A nanobody against a DUF2007 domain-containing protein

The starting design is a nanobody that lies across the helices of its target, a DUF2007 domain-containing protein from the Chryseobacterium group. Every structure and every effect on binding described here is computed, not measured.

Target sequence: MELITLRIFNTEIEAEMLKIFLETNGVEAFVFGNILANTYNLFNTTSGGVQLKVSENDFEKANELMTEFYNKDNQ

Starting nanobody: QLQLVESGGGLVQAGGSMRLSCAASGSSENLFDGWHRQAPGKQRELVAAIINQRTLLDDSVKGRFTISRDNTKNTVYLQMNSLKVEDTAVYYCARYVRDGKLQTYWGQGTQVTVSS

The two are predicted to dock like this:
């Protein structure tokens, strides 16, 4: 199983919220970019953010769910 | 039709406390609730969320803010302690509801002003 990045967030809370939504809909998701990564970005100015990843096999379903999740905010 | 009404905002001195309320009407089922804030000239940001039994807090407010829900009153609360000037913003509640499809509802917002 290979994990690929579905979305990068500025904050952990945003990533965790989408992760919970995906899991509620049967898609397992994983948050990367903990406190150490965020600290590195602050001191190094390197763009990294908080990454939400899903399996390659789940990517299309995860992307559909993510689009639904943000639908009202972007339309 | 779901309506969200925020209350509890106002002026408070730094170090003080304030509780915001978000009363919902017309909703039959919700997925989760959140509090966002928007300071002048800045983008709206998520500060707290409650999903079933789990609560999430942004790092900037951990240890100072608490989110809770009273299901009997269909009301979500944001308890804000140890307030700082940088907490000054319009606070909006949001509710994510699945009724055939996912829908997001926003309140009108309540101003919180923290003075030094």
């Amino acid at each position: 199983m290979e994990l690929i990045t579905l979305r990068i967030f500025n904050t952990e809370i945003e990533a965790e919220m989408l992760k919970i939504f995906l899991e509620t809909n049967g898609v397992e998701a994983f948050v990367f970019g903990n406190i150490l990564a965020n600290t590195y970005n602050l001191f190094n100015t390197t763009s990294g953010g908080v990454q939400l990843k899903v399996s390659e096999n789940d990517f299309e379903k995860a992307n559909e769910l993510m689009t639904e999740f943000y639908n009202k905010d972007n339309q | 039709q779901l309506q969200l009404v925020e209350s509890g905002g106002g002026l408070v001195q730094a170090g003080g406390s304030m509780r915001l309320s978000c009363a919902a009407s017309g909703s039959s089922e919700n997925l989760f609730d959140g509090w966002h804030r928007q300071a002048p000239g800045k983008q709206r940001e998520l500060v707290a969320a409650i999903i079933n039994q789990r609560t999430l807090l942004d790092d900037s407010v951990k240890g100072r803010f608490t989110i809770s829900r009273d299901n009997t009153k269909n009301t979500v609360y944001l308890q804000m302690n140890s307030l700082k000037v940088e907490d000054t913003a319009v606070y909006y509640c949001a509710r994510y509801v699945r009724d055939g499809k996912l829908q997001t509802y926003w309140g009108q917002g309540t101003q919180v002003t923290v003075s030094s």

Residues are numbered sequentially along each chain, without an antibody numbering scheme. The binder's framework residue L46 and its CDR2 residues I51, R54, L56 and D58 cover a largely hydrophobic strip formed by target I13, E16, M17 and I20. In CDR1, L31 rests on target F21 and T24, and F32 on target M17, F21 and F69.

In CDR3, R98 forms a hydrogen bond with target N25 and a salt bridge with target E68, while L102 lies against target F21, E68 and F69. Binder D59 sits near a like charge, target E12. Each candidate makes its changes to the running best binder, initially this one.

Q: Binder L56 lies on target I13, E16 and M17, Y96 grazes target M17, and R98 pairs with target N25 and E68. What does L56N/Y96T/R98W do?

A: Predicted binding is greatly reduced, and the starting design stays. No reliable pose emerges. Losing both a hydrophobic contact and a salt bridge is a plausible cause, though the changes cannot be judged separately.

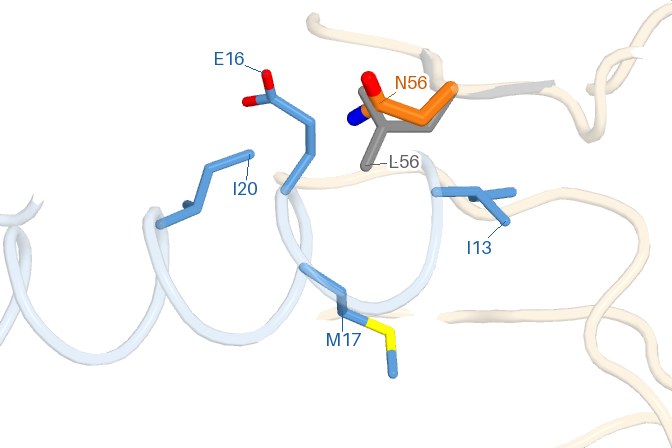
L56N is laid onto the earlier pose near target I13, E16, M17 and I20, with the old side chain gray, the new one orange and target residues blue. Throughout, dashed lines are the polar contacts of just the one model drawn; the description keeps to bonds found in a majority of the models.

Q: Binder T104, in CDR3, has no lasting contact with the target. What follows from T104W?

A: The predicted effect is positive, and this becomes the running best. W104 lies against target F69 and hydrogen-bonds to its backbone, so the large indole probably reaches a surface that threonine cannot. The pose also shifts: binder I51 gains target F21, L56 gains target I20, and N52 hydrogen-bonds to target T24. In exchange, binder L31, F32 and R98 let go of target F21, F69 and N25, respectively.

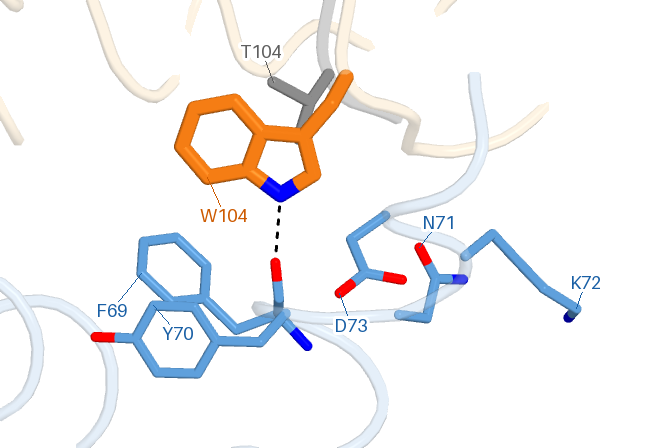
T104W is shown with target F69, Y70, N71, K72 and D73.

Q: Binder N30, in CDR1, makes no consistent contact. How does N30L fare?

A: It is predicted to weaken binding and is dropped. The leucine finds no steady partner either, so the contacts do not explain the loss.

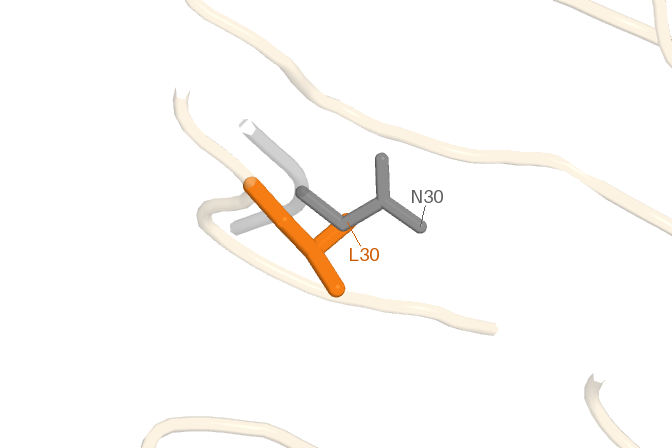
N30L is shown, with no target residue near enough to draw.

Q: Binder K101, in CDR3, has no regular partner on the target. What about K101R?

A: Predicted binding is essentially unchanged, and lysine stays. Arginine keeps the positive charge and likewise forms no lasting contact, which may be why it matters so little.

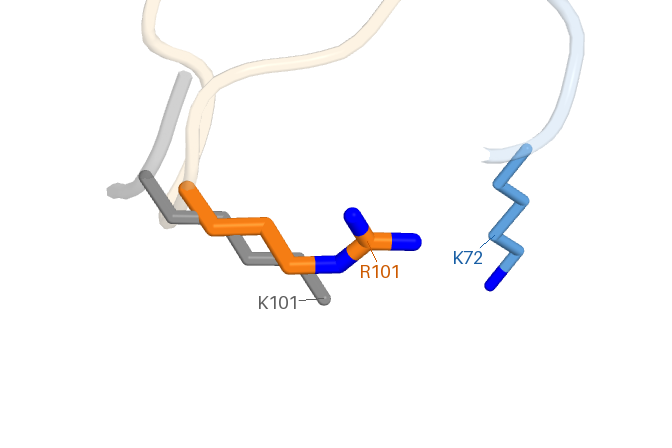
K101R is shown with target K72.

Q: Binder F32 now rests on target M17, and L57 in CDR2 brushes target I13. What happens with F32M/L57Y?

A: The pair is predicted to be harmful and is set aside. M32 reaches target M17, F21 and F69, while Y57 still only brushes target I13. However, binder L46 loses target E14 and binder D58 loses target I13. Those losses may outweigh the local gain, but neither change is tested alone.

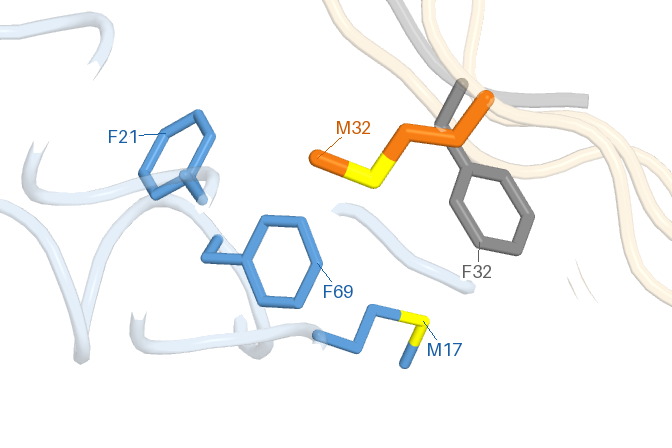
F32M is shown with target M17, F21 and F69.

Q: Binder N52, in CDR2, hydrogen-bonds to target T24, and Y96, in CDR3, lies against target F21 and F69. Where does N52A/Y96V lead?

A: Predicted binding is greatly improved, and both changes enter the running best. A52 only skims target I20 and T24, and V96 has no steady contact. The gains appear nearby, where binder R98 recovers its salt bridge to target E68 and L102 settles back onto target F21 and F69. Smaller side chains may let their neighbors seat better, although the credit belongs to the pair.

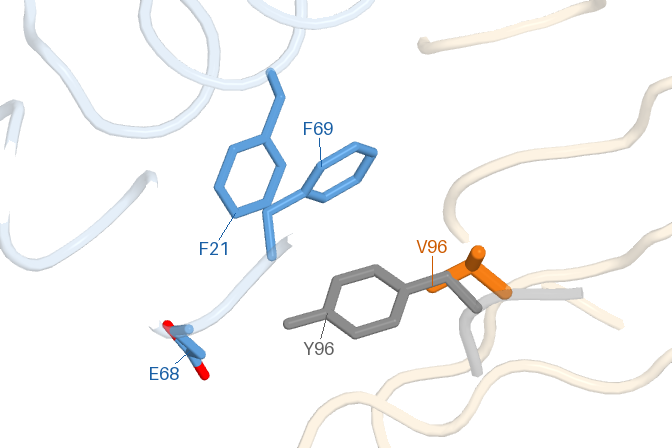
Y96V is shown with target F21, E68 and F69.

Q: Binder Q103 grazes target N74, while W104 contacts target F69 and N74 and bonds to the F69 backbone. What comes of Q103S/W104F?

A: The predicted effect is strongly negative, so the running best stands. The complex has no dependable pose. Phenylalanine is aromatic but smaller and lacks the indole NH, a hydrogen-bond donor. That could matter, as could the serine.

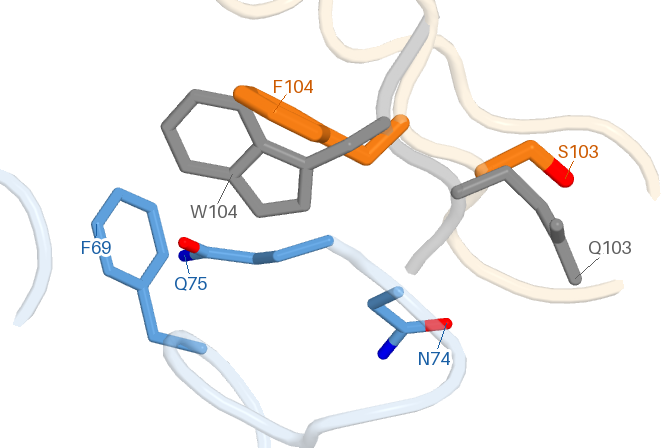
Q103S/W104F is laid onto the earlier pose beside target F69, N74 and Q75.

Q: Binder R54 leans on target I20, D58 on target I13, and W104 on target F69 and N74. How does R54N/D58E/W104Q compare?

A: It is predicted to weaken binding greatly and is not kept. N54 and E58 retain their partners, but Q104 leaves target F69 for K72 and forms backbone-to-backbone hydrogen bonds with target D73 and Q75. The pose moves, and binder L46 loses target E14 and M17. The new polar bonds seem a poor substitute for the lost packing.

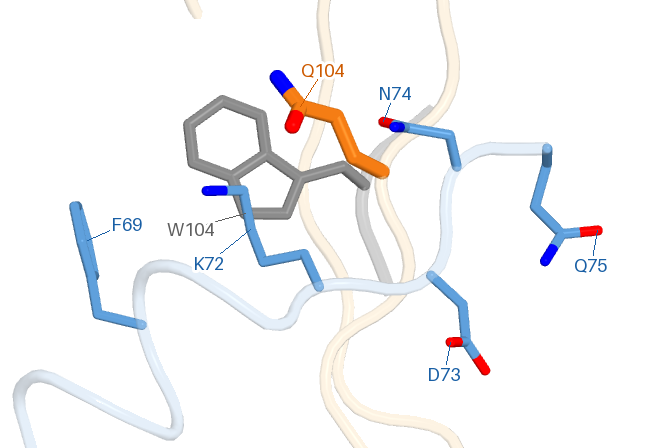
W104Q is shown with target F69, K72, D73, N74 and Q75.

Q: Binder A52 skims target I20 and T24, L56 spans target I13, E16, M17 and I20, and W104 holds target F69 and N74. What does A52G/L56A/W104T do?

A: Predicted binding is sharply reduced, and the candidate is dropped. It cannot be placed reliably on the target. All these side chains shrink, probably removing too much hydrophobic surface.

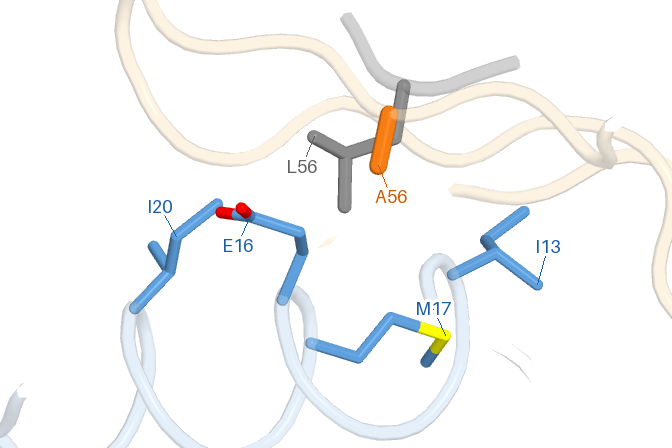
L56A is shown with target I13, E16, M17 and I20.

Q: Binder L56 covers that same strip, L57 brushes target I13, and R98 pairs with target E68. What about L56Y/L57F/R98K?

A: This is predicted to be very harmful, and the running best holds. Without a trustworthy pose, any reason is tentative: the rings may crowd the helix, and lysine may not reproduce arginine's pairing despite sharing its charge.

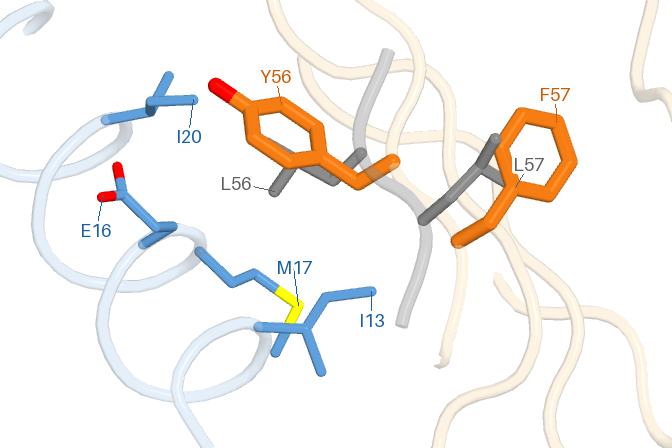
L56Y/L57F is shown with target I13, E16, M17 and I20.

Q: Binder D58 touches target I13, and W104 sits on target F69 and N74. What follows from D58E/W104G?

A: The predicted effect is strongly negative, and neither change is kept. No convincing pose is found. Glycine removes the whole indole and loosens the backbone, making it the likelier cause, though E58 may contribute.

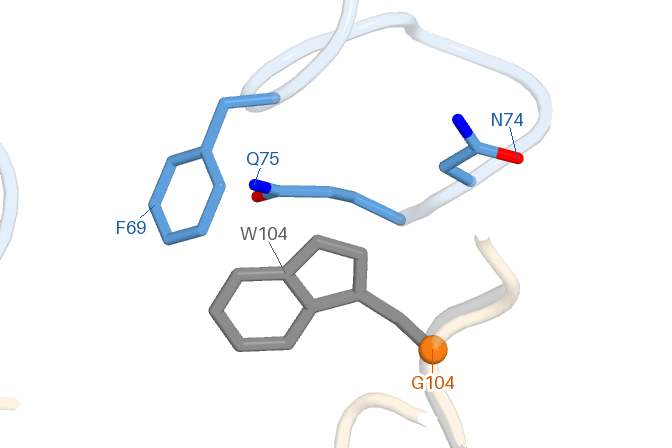
W104G is laid onto the earlier pose near target F69, N74 and Q75.

Q: Binder Q53, in CDR2, has no persistent contact. How does Q53G fare?

A: It is predicted to be harmless but brings no gain, so glutamine stays. Glycine makes no steady contact either, suggesting that this side chain contributes little.

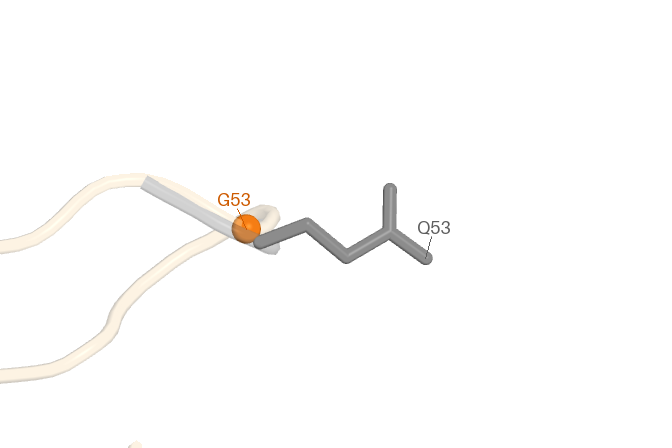
Q53G is shown, with no target residue within drawing range.

Q: Binder L31 now lacks a steady partner, F32 rests on target M17, and Q103 grazes target N74. What happens with L31I/F32M/Q103R?

A: The combination is predicted to strengthen binding and becomes the running best. I31 meets target F21, M32 keeps target M17, and R103 lies against target N74. Binder W104 also gains target Y70. A branched isoleucine beside a flexible methionine may fit the hydrophobic patch more closely, but this candidate isolates none of its changes.

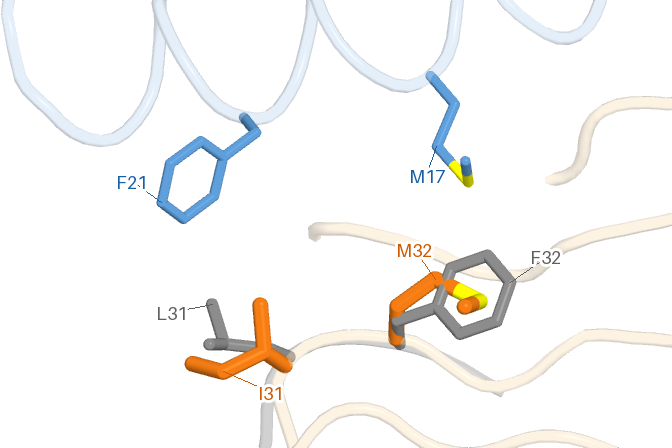
L31I/F32M is shown with target M17 and F21.

Q: Binder Q53 and D99 have no lasting contacts, while K101 now touches target N74. Where does Q53G/D99E/K101R lead?

A: Predicted binding is about the same, and the running best is retained. None of the new residues holds a contact, so the one between binder K101 and target N74 appears dispensable.

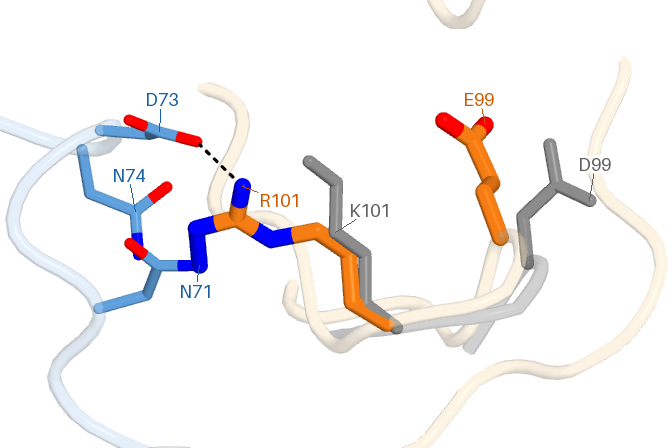
D99E/K101R is shown with target N71, D73 and N74.

Q: Neither binder N30 nor T55, in CDR2, consistently meets the target. What does N30L/T55E do?

A: The predicted effect is neutral, and the pair is not adopted. Both positions remain without steady partners, and binder W104 loses target Y70. The contacts do not reveal why N30L is tolerated here but not on its own earlier.

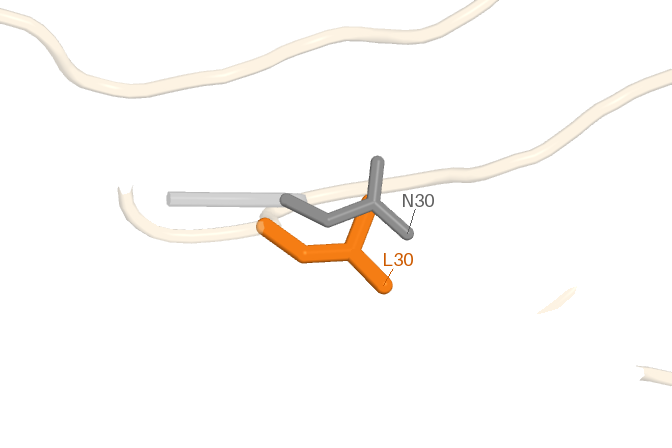
N30L is shown, with no target residue close enough to include.

Q: Binder V96 now rests on target F69, and R98 bridges to target E68. What comes of V96L/R98S?

A: Predicted binding is reduced, so valine and arginine stay. L96 keeps target F69, but S98 has no stable partner. Binder L102 loses target F69, and W104 loses target Y70 while gaining a backbone hydrogen bond with target N74. The missing salt bridge is a likely cost, and the larger leucine may also displace its neighbors.

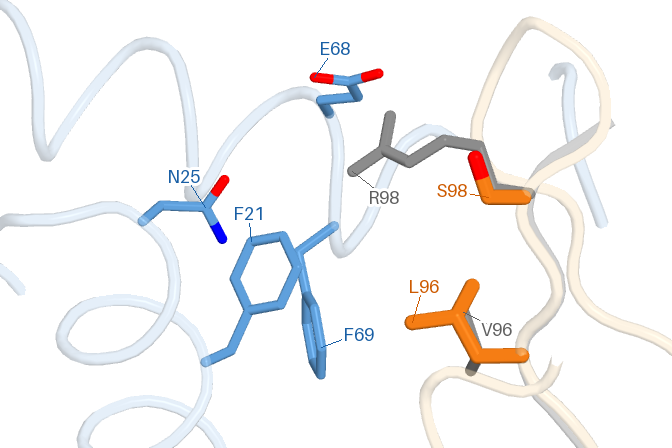
V96L/R98S is shown with target F21, N25, E68 and F69.

Q: Binder R98 pairs with target E68, K101 touches target N74, and W104 lies on target F69 and Y70. How does R98Y/K101H/W104H compare?

A: It is predicted to be harmful and is set aside. Y98 and H101 make no lasting contacts. H104 preserves the hydrogen bond to the target F69 backbone but loses the ring packing, suggesting that this bond cannot make up for the combined losses.

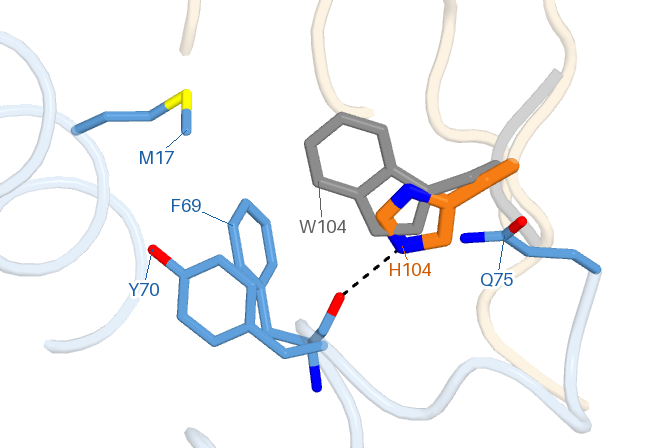
W104H is shown with target M17, F69, Y70 and Q75.

Q: Binder R103 lies against target N74. What follows from the reversion R103Q?

A: Predicted binding is effectively unchanged, and arginine stays. Glutamine only grazes target N74, so the earlier gain from L31I/F32M/Q103R probably owes more to the CDR1 pair.

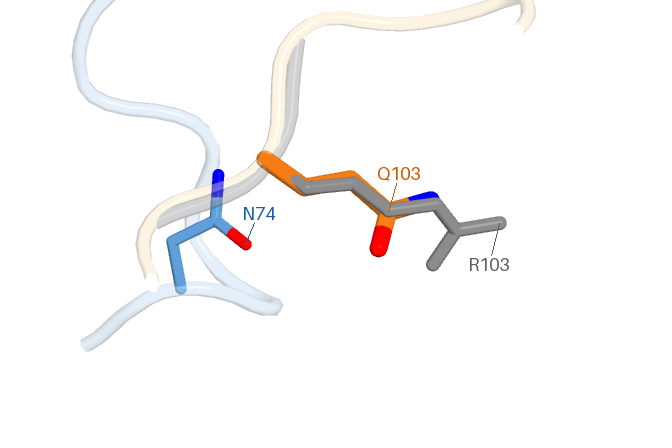
R103Q is shown with target N74.

The best design overall carries L31I/F32M/N52A/Y96V/Q103R/T104W. Its predicted binding is greatly improved over the start, and its interface is modelled with confidence.

Final nanobody: QLQLVESGGGLVQAGGSMRLSCAASGSSENIMDGWHRQAPGKQRELVAAIIAQRTLLDDSVKGRFTISRDNTKNTVYLQMNSLKVEDTAVYYCARVVRDGKLRWYWGQGTQVTVSS

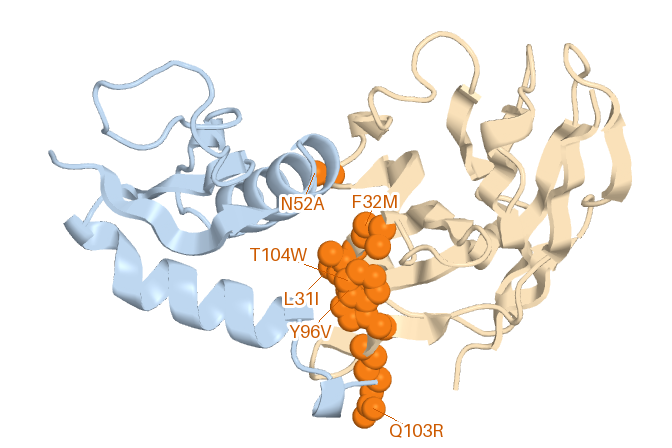
The whole final complex is shown with the target pale blue, the binder pale orange and side chains that differ from the start as orange spheres.

What does this target want from a binder? The predictions favor hydrophobic cover for target I13, M17, I20 and F21, supplied by binder I31, M32, L46, I51 and L56. They favor tryptophan at binder position 104, which both packs against target F69 and Y70 and hydrogen-bonds to the F69 backbone, with binder L102 covering target F21 and F69. Compact residues at binder positions 52 and 96 are favored as a pair. Arginines suit the nearby acids, with binder R98 meeting target E68 and R54 meeting target E23.

The predictions argue against replacing binder L56, R98 or W104: every candidate that does so fares worse, although each carries other changes too. They offer little reward for the changes tried at binder positions 30, 53, 55, 99 and 101. Above all, they favor preserving the hydrophobic fit and the tryptophan, while leaving neighboring side chains room to settle.